An arginine flanked by two aspartates on one face of a helix is the most distinctive residue of this site, which lies on an AsnC family transcriptional regulator. The site extends from the helix to a neighboring strand, and the binder is a 122-residue nanobody.

Target sequence: MDETDYKIIDFLREDSRETNMEIARKLNVSEGTIRKRIMNLVNSGIIRKFTIETSLSIEGIVLIELDSRQASNTLKTLKSLYSDIYEFSGSIDVAVRISKNTIEELNMEVDKIRDLKGVVNTDTMVRLK

Starting nanobody: QVQLVESGGGSAQPGGSLRLSCAVSGSGFITLSMGWFRQAPGKQRELVARIYSSSGSTNYADSVKGRFTISRDNGWNTVYLQSNSLKPEDSAVYYCNVGAFNLKLLRLRDYWGQGTQVTVSS

Structure prediction before any mutation:
Amino acid sequence: MDETDYKIIDFLREDSRETNMEIARKLNVSEGTIRKRIMNLVNSGIIRKFTIETSLSIEGIVLIELDSRQASNTLKTLKSLYSDIYEFSGSIDVAVRISKNTIEELNMEVDKIRDLKGVVNTDTMVRLK
Amino acid sequence: QVQLVESGGGSAQPGGSLRLSCAVSGSGFITLSMGWFRQAPGKQRELVARIYSSSGSTNYADSVKGRFTISRDNGWNTVYLQSNSLKPEDSAVYYCNVGAFNLKLLRLRDYWGQGTQVTVSS
């Protein structure tokens, strides 16, 4: 990744609907250059997804304790299901950020995590603001 | 505080029945789901059945479908597992699990019972 790629990411963080031509104009490069760079960022996995933020969502940080004998297998499964996943050293093994429309829907998703083999316990911090 | 009290475990013959109960008590929380897990010696803990408070929908492990029924009282204070046509492979420690939003801590937490033994003779 170079400086142009970081600037493209910054623009998309501010407005993910910004067109390739608008970004190209701001960076004084061709629209084709921007299109190709964004395609490469997506194909390499640097840009994982395009999404929205809404005031209507309930966000949770799911803190997960894993069984040490199963941890690598369970972590692989969690990484296949969630892009917003964070690994830790310490008493908490993994955190996953999840957004849903209601606390009930968030709990349903947490239950799916609990149902995975090797998940010992979950504790979800619910974002207030 | 959330407190879980399990009852109804014990011994059964093959083909028999047991009814497990879990009383949920305390204040300062909203119950979102209730369920039962089990763990046999040398095996991982597995979901048996779950019921969701908002929809009333249920989910069962394939191994117990048609034999076990999860239910709750109208107040969502007690969850039941009616376990029919019991088999030796149903022998395990059964754990009550509740998913609840704790209003004092502002956390969505899992709460676990101490477990009750179910033994089906071979």
């Amino acid at each position: 990744m170079d400086e142009t790629d970081y600037k493209i990411i910054d623009f998309l963080r501010e407005d993910s609907r910004e067109t390739n031509m608008e970004i190209a104009r701001k960076l004084n490069v061709s629209e084709g250059t921007i299109r190709k760079r964004i395609m490469n960022l997506v194909n390499s996995g640097i840009i994982r997804k395009f999404t929205i933020e809404t005031s209507l969502s309930i966000e949770g940080i799911v803190l997960i304790e894993l069984d040490s004998r199963q941890a690598s297998n369970t972590l692989k499964t969690l990484k296949s299901l969630y892009s917003d996943i964070y690994e830790f050293s310490g008493s908490i093994d993994v955190a996953v950020r999840i957004s849903k429309n209601t606390i009930e829907e968030l709990n349903m998703e947490v239950d799916k995590i609990r149902d995975l083999k090797g998940v010992v316990n979950t504790d979800t911090m619910v974002r207030l603001k | 505080q959330v407190q879980l009290v399990e009852s109804g475990g014990g011994s059964a013959q093959p083909g028999g029945s047991l009814r497990l109960s879990c009383a949920v008590s305390g204040s300062g929380f909203i119950t979102l789901s209730m369920g039962w897990f089990r763990q046999a010696p040398g095996k991982q803990r597995e979901l048996v059945a779950r019921i969701y408070s908002s929809s009333g929908s249920t989910n069962y492990a394939d191994s117990v479908k048609g034999r076990f029924t999860i239910s709750r009282d109208n107040g969502w204070n007690t969850v039941y597992l009616q376990s029919n046509s019991l088999k030796p492979e149903d022998s395990a420690v059964y754990y009550c699990n509740v998913g609840a939003f704790n209003l004092k801590l502002l956390r969505l937490r899992d709460y676990w019972g101490q477990g009750t033994q179910v033994t089906v003779s071979s």

All structures and binding outcomes here are computed by a model, and none is measured. Numbering is sequential along each chain and follows no antibody scheme.

The arginine is the target's Arg114, between Asp111 and Asp115. The nanobody meets this helix with all three CDRs and part of its framework, while CDR3 also runs along the target strand from Thr122 to Val126. Each step makes one swap in the nanobody and is compared with the running best, initially the starting design.

The first step is Thr31Ile, at a CDR1 position with no steady target contact. The modelled interface is about as good as before, and the swap is not kept. Isoleucine makes no lasting contact either, so the added hydrophobic surface probably has nothing to bury against.

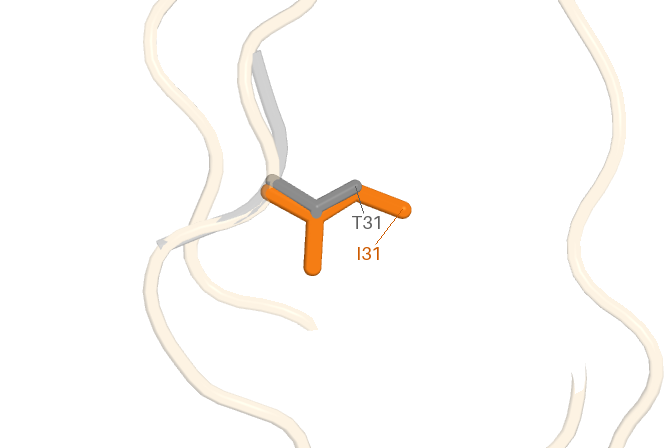
Thr31Ile has no target residue near enough to draw; in the close-ups the old side chain is gray, the new one orange and target residues blue. Dashes in these pictures mark polar contacts in a single prediction; the description keeps to bonds found in a majority of the models.

Arg107Lys alters a CDR3 residue that lies against the target's Asp123 and Met125 and forms a salt bridge with the aspartate. The variant is predicted to bind more weakly, and the model cannot place it reliably. Since lysine retains the positive charge, the position may also depend on arginine's reach and its flat guanidinium group.

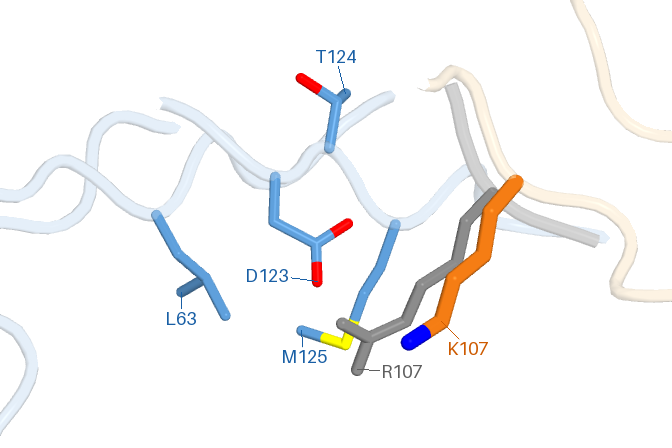
Arg107Lys is shown with the target's Leu63, Asp123, Thr124 and Met125.

Gly99Tyr puts an aromatic ring in CDR3 where glycine only grazes the target's Asn107. The calculation strongly disfavors it and yields no dependable complex. A likely explanation is that the space between this loop and the helix is too narrow for the ring.

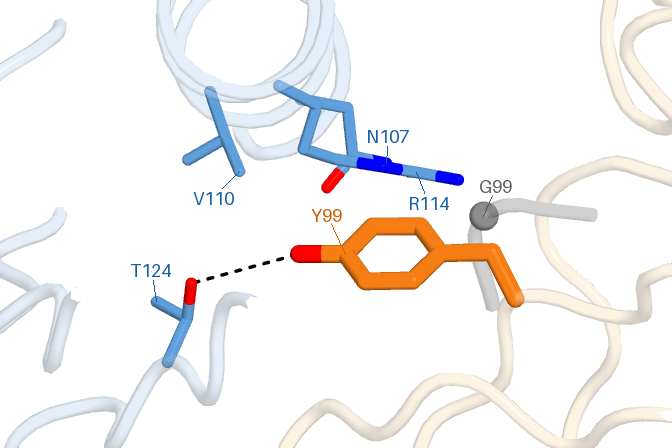
Gly99Tyr is shown with the target's Asn107, Val110, Arg114 and Thr124.

Arg50Trp replaces a CDR2 arginine that forms salt bridges with the target's Asp111 and Asp115, while sitting near the like charge of Arg114. By the model, this variant is much less likely to bind, and its position on the target is uncertain. Tryptophan cannot pair with the aspartates, and its bulk may add to the cost.

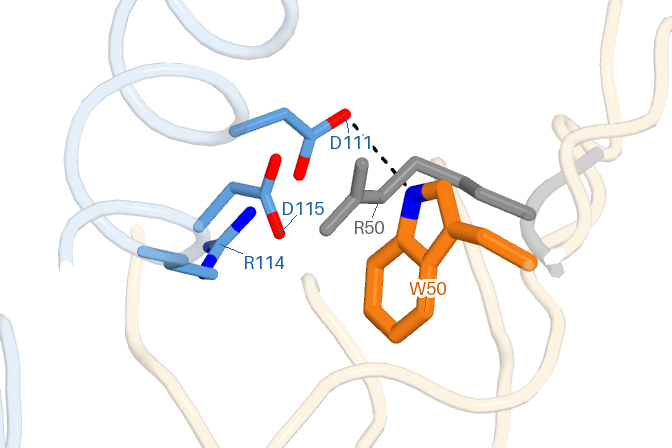
Arg50Trp is shown with the target's Asp111, Arg114 and Asp115.

The next step, Arg109Asn, concerns the other CDR3 arginine that forms a salt bridge with the target's Asp123. The modelled interface deteriorates, with no well-defined binding arrangement. Asparagine is shorter and neutral, and the result suggests that the nanobody's Arg107 does not make up for the missing charge pair.

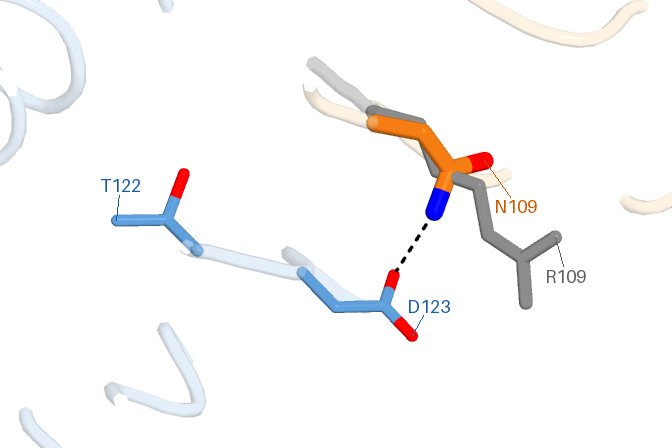
Arg109Asn is shown with the target's Thr122 and Asp123.

In Phe101Glu, the outgoing CDR3 ring rests on the target's Ile103 and Val126. The swap is predicted to be harmful, and the model settles on no clear complex. A carboxylate beside these nonpolar side chains would presumably give up water without finding a partner.

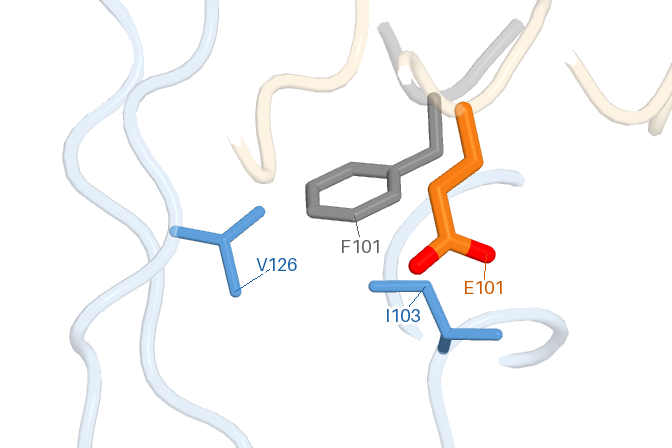
Phe101Glu is shown with the target's Ile103 and Val126.

Asp110Gly removes a CDR3 side chain that forms a salt bridge with the target's Arg114 and a hydrogen bond with Thr122, and lies near the like-charged Asp111. The modelled interface improves, and this design becomes the running best. Glycine only brushes the target's Arg114, Asn121 and Thr122, and the nanobody's Phe37 loses its contact with Arg114. Lost contacts do not explain a gain. Possibly the aspartate costs more in burial and repulsion than its bonds return, or glycine lets the loop settle more comfortably.

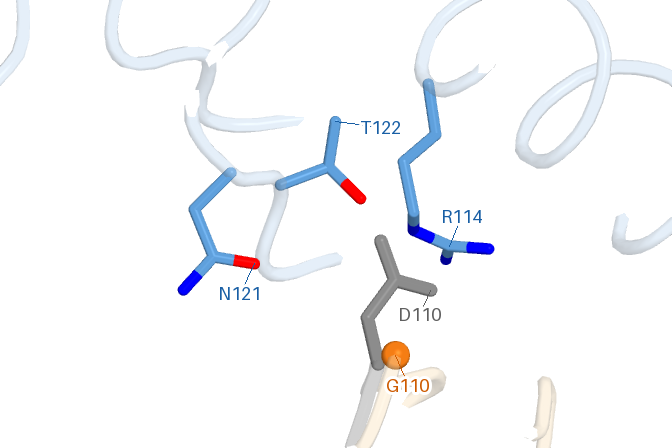
Asp110Gly is shown with the target's Arg114, Asn121 and Thr122.

Arg50Trp is now applied to the Gly110 design, where the arginine still bridges the target's Asp111 and Asp115. Predicted binding is again much weaker, with no trustworthy placement. The apparent need for these salt bridges thus holds with either aspartate or glycine at nanobody position 110.

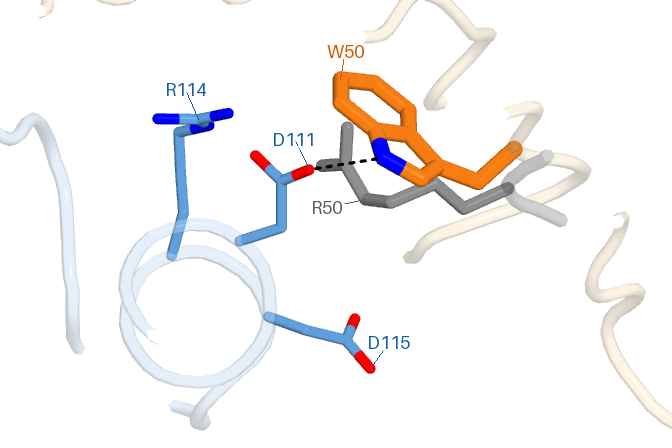
Arg50Trp is shown on this background with the target's Asp111, Arg114 and Asp115.

Gly99Glu introduces an acid at the glycine that skims the target's Asn107. The modelled interface deteriorates sharply, and no reliable complex emerges. Although the target's Arg114 is a potential partner, Asp111 is also close, so glutamate may suffer both crowding and repulsion.

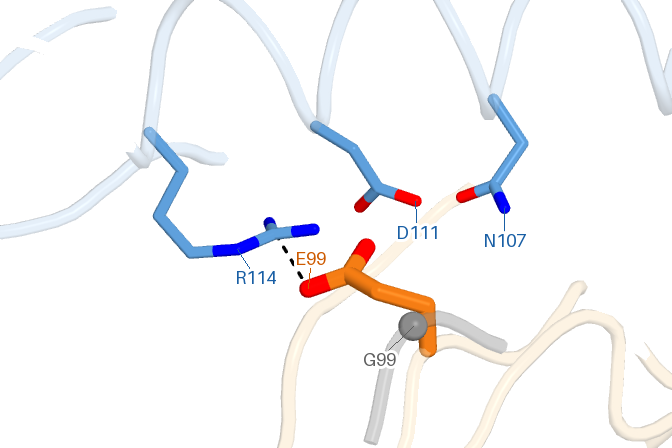
Gly99Glu is shown with the target's Asn107, Asp111 and Arg114.

Gly99Arg places the opposite charge at the same position beside the target's Asn107. It too is disfavored by the calculation, though less heavily. The arginine lies against the target's Asn107 and Val110, forms a salt bridge with Asp111 and hydrogen-bonds to Thr122, but comes near the positive Arg114. In the nanobody framework, Arg45 also approaches that charge and loses its hydrogen bond to the backbone of target Val120, and Leu47 leaves target Asp115. The long side chain seems to win its contacts by displacing others.

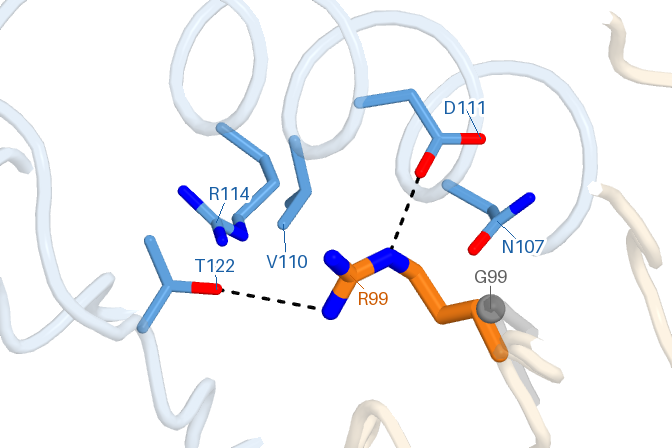
Gly99Arg is shown with the target's Asn107, Val110, Asp111, Arg114 and Thr122.

Arg50Leu exchanges the partner of the target's Asp111 and Asp115 for a smaller, aliphatic residue. The swap is predicted to be very harmful, and the model finds no convincing way to dock the variant. Because leucine and tryptophan fare alike despite their different sizes, loss of the charge pairing is the simplest common explanation.

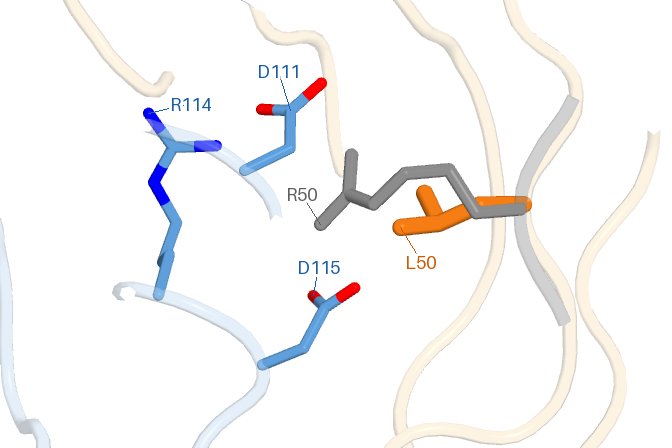
Arg50Leu, laid onto the earlier design's pose, is shown with the target's Asp111, Arg114 and Asp115.

Phe101Leu returns to the ring that contacts the target's Ile103 and Val126. The variant is predicted to bind more tightly and becomes the running best, carrying Asp110Gly + Phe101Leu. Leucine touches Ile103 only lightly and makes no steady contact with Val126, so added contact does not account for the gain. It may keep the nonpolar character that glutamate lacks while fitting more easily than phenylalanine.

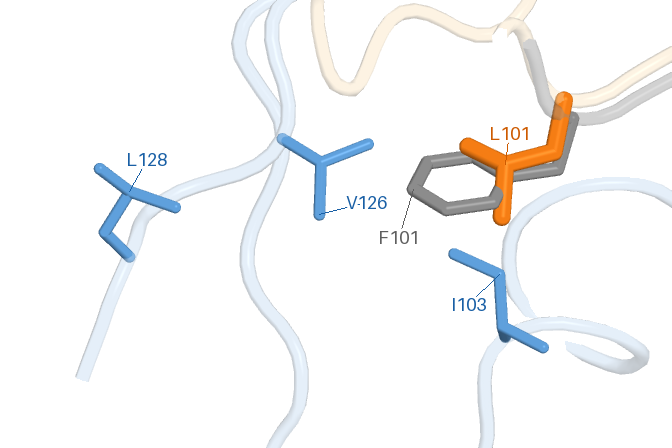
Phe101Leu is shown with the target's Ile103, Val126 and Leu128.

Arg107Thr shortens the CDR3 residue that now lies along the target's Asp123, Thr124 and Met125, with its salt bridge to Asp123 intact. Binding becomes much less likely by the model, which leaves the complex unresolved. Threonine has neither the charge nor the length to reproduce these contacts. Together with the lysine result, this points to a preference for arginine itself.

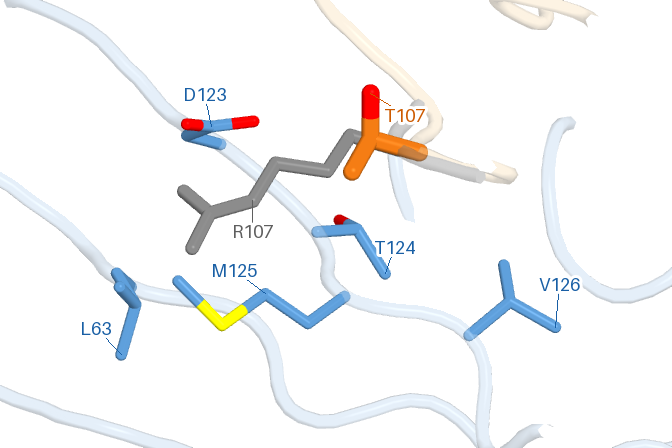
Arg107Thr is shown with the target's Leu63, Asp123, Thr124, Met125 and Val126.

Ser33Leu changes a CDR1 serine that hydrogen-bonds to the target's Asp111. The calculation disfavors the swap by a wide margin and gives no credible binding geometry. Leucine has no hydroxyl to offer and probably crowds a polar part of the helix.

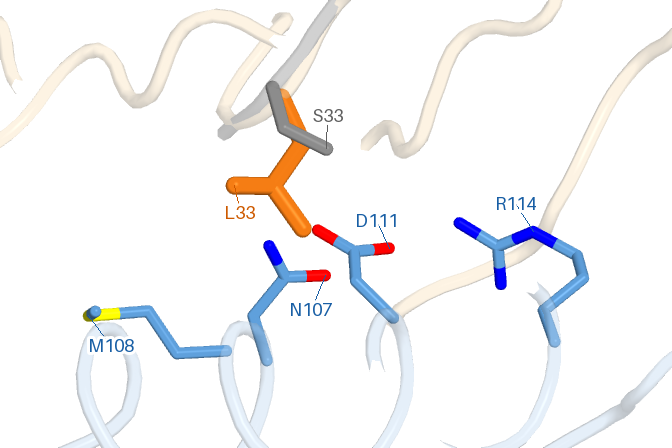
Ser33Leu, laid onto the earlier design's pose, is shown with the target's Asn107, Met108, Asp111 and Arg114.

Leu101Ile substitutes an isomer for the leucine in light contact with the target's Ile103. The modelled interface deteriorates. Isoleucine sits more fully against Ile103, and the nanobody gains hydrogen bonds from Ser33 to target Asn107 and from Gln44 to target Asp67. However, its Asn97 loses a hydrogen bond to target Arg114, and its Leu108 leaves target Ile103. These mixed changes give no clear cause, though branching next to the backbone may suit the loop less well than leucine's shape.

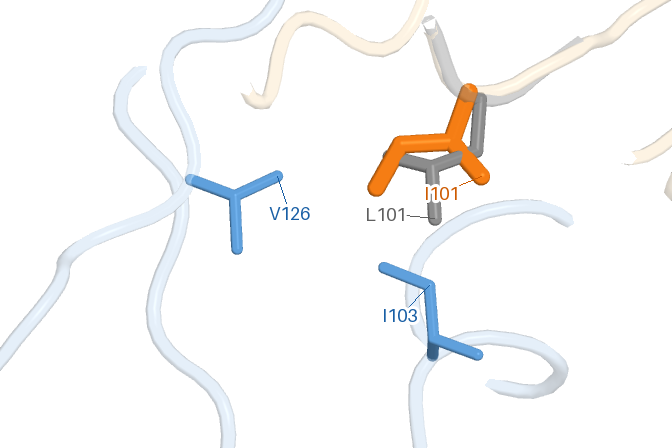
Leu101Ile is shown with the target's Ile103 and Val126.

Gly110Asp restores the original aspartate where glycine lies loosely beside the target's Arg114, Asn121 and Thr122. This variant is predicted to bind far more weakly. The salt bridge with Arg114 returns, and the nanobody's Leu32 and Ser33 gain contacts with target Ile103 and Asn107, respectively. Meanwhile, framework residues Phe37, Gln44 and Trp112 lose theirs with target Asp115, Gln70 and Arg114, respectively. The aspartate may shift how the framework sits. In both backgrounds, the calculation prefers glycine to this salt bridge.

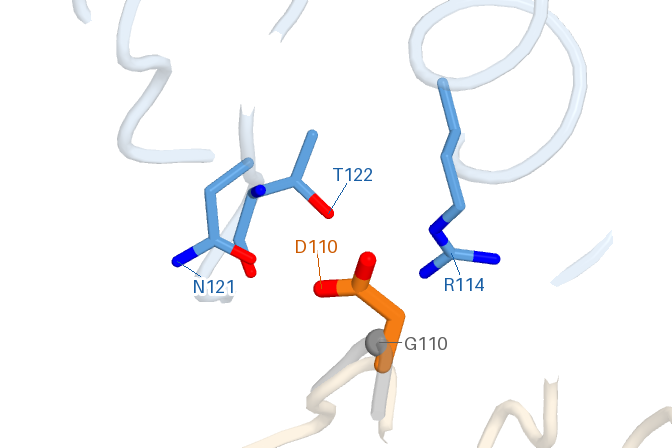
Gly110Asp is shown with the target's Arg114, Asn121 and Thr122.

Gly99Ser adds a hydroxymethyl group to the glycine, which by now makes slight contact with the target's Asn107, Asp111 and Arg114. The swap is predicted to be helpful and joins the running best. Serine hydrogen-bonds to target Asn107, as the nanobody's Ser33 now does too. The nanobody's Leu108 gains contact with target Val110, and Phe37 moves from target Asp115 to Arg114, while Tyr52 loses target Asp111 and Asn97 loses its bond to Arg114. Serine appears small enough to add a polar bond in a space that accommodates tyrosine, glutamate and arginine poorly.

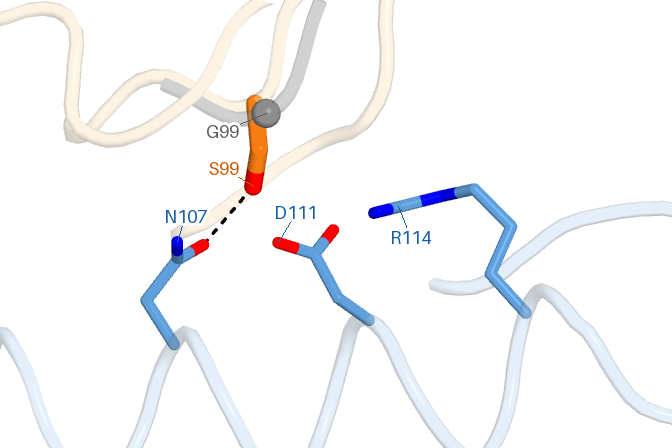
Gly99Ser is shown with the target's Asn107, Asp111 and Arg114.

Leu32Tyr enlarges a CDR1 residue that rests against the target's Ile103 and Asn107. Predicted binding is essentially unchanged, and leucine is retained. Tyrosine keeps these contacts and also reaches the target's Glu104, which suggests that there is room for a ring here but little to gain from it.

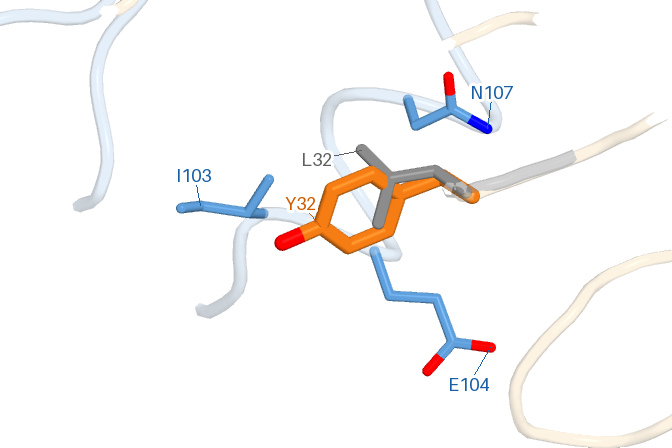
Leu32Tyr is shown with the target's Ile103, Glu104 and Asn107.

The best design overall carries Gly99Ser + Phe101Leu + Asp110Gly, all in CDR3. It is predicted to bind much more tightly than the starting nanobody, and the model places its interface with confidence.

Final nanobody: QVQLVESGGGSAQPGGSLRLSCAVSGSGFITLSMGWFRQAPGKQRELVARIYSSSGSTNYADSVKGRFTISRDNGWNTVYLQSNSLKPEDSAVYYCNVSALNLKLLRLRGYWGQGTQVTVSS

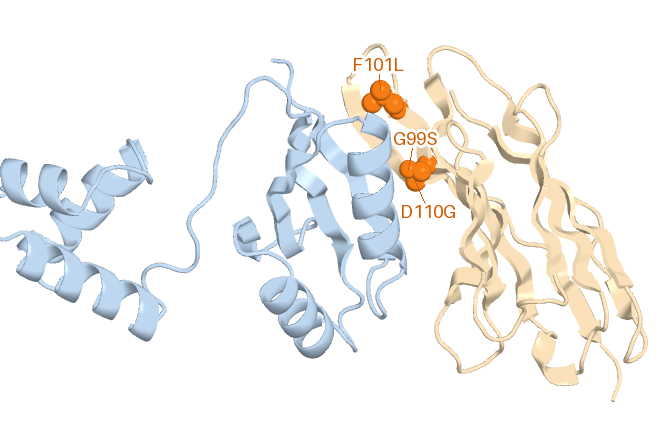
The final complex is shown with the target in pale blue, the nanobody in pale orange and the side chains that differ from the start as orange spheres.

For this target, the predictions favor a binder that meets the acidic residues with arginines: position 50 for the target's Asp111 and Asp115, and positions 107 and 109 for its Asp123. Every replacement tried at these positions weakens predicted binding, including lysine at 107. Around the target's Asn107 and Asp111, the calculation favors small hydrogen-bonding side chains, with serine at nanobody positions 33 and 99. Beside the target's Ile103, it prefers leucine at position 101 to phenylalanine or isoleucine and disfavors glutamate, while position 32 accepts leucine or tyrosine.

The final model also has backbone hydrogen bonds from the nanobody's Leu106 and Leu108 to the target's Val126 and Thr124, and framework Phe37 and Trp112 against the target's Arg114, although no swap tests these residues. Facing that arginine, the predictions favor glycine at nanobody position 110. They argue against an aspartate there, against bulky or charged residues at 99 and against leucine at 33, even where such a residue appears to offer an extra contact.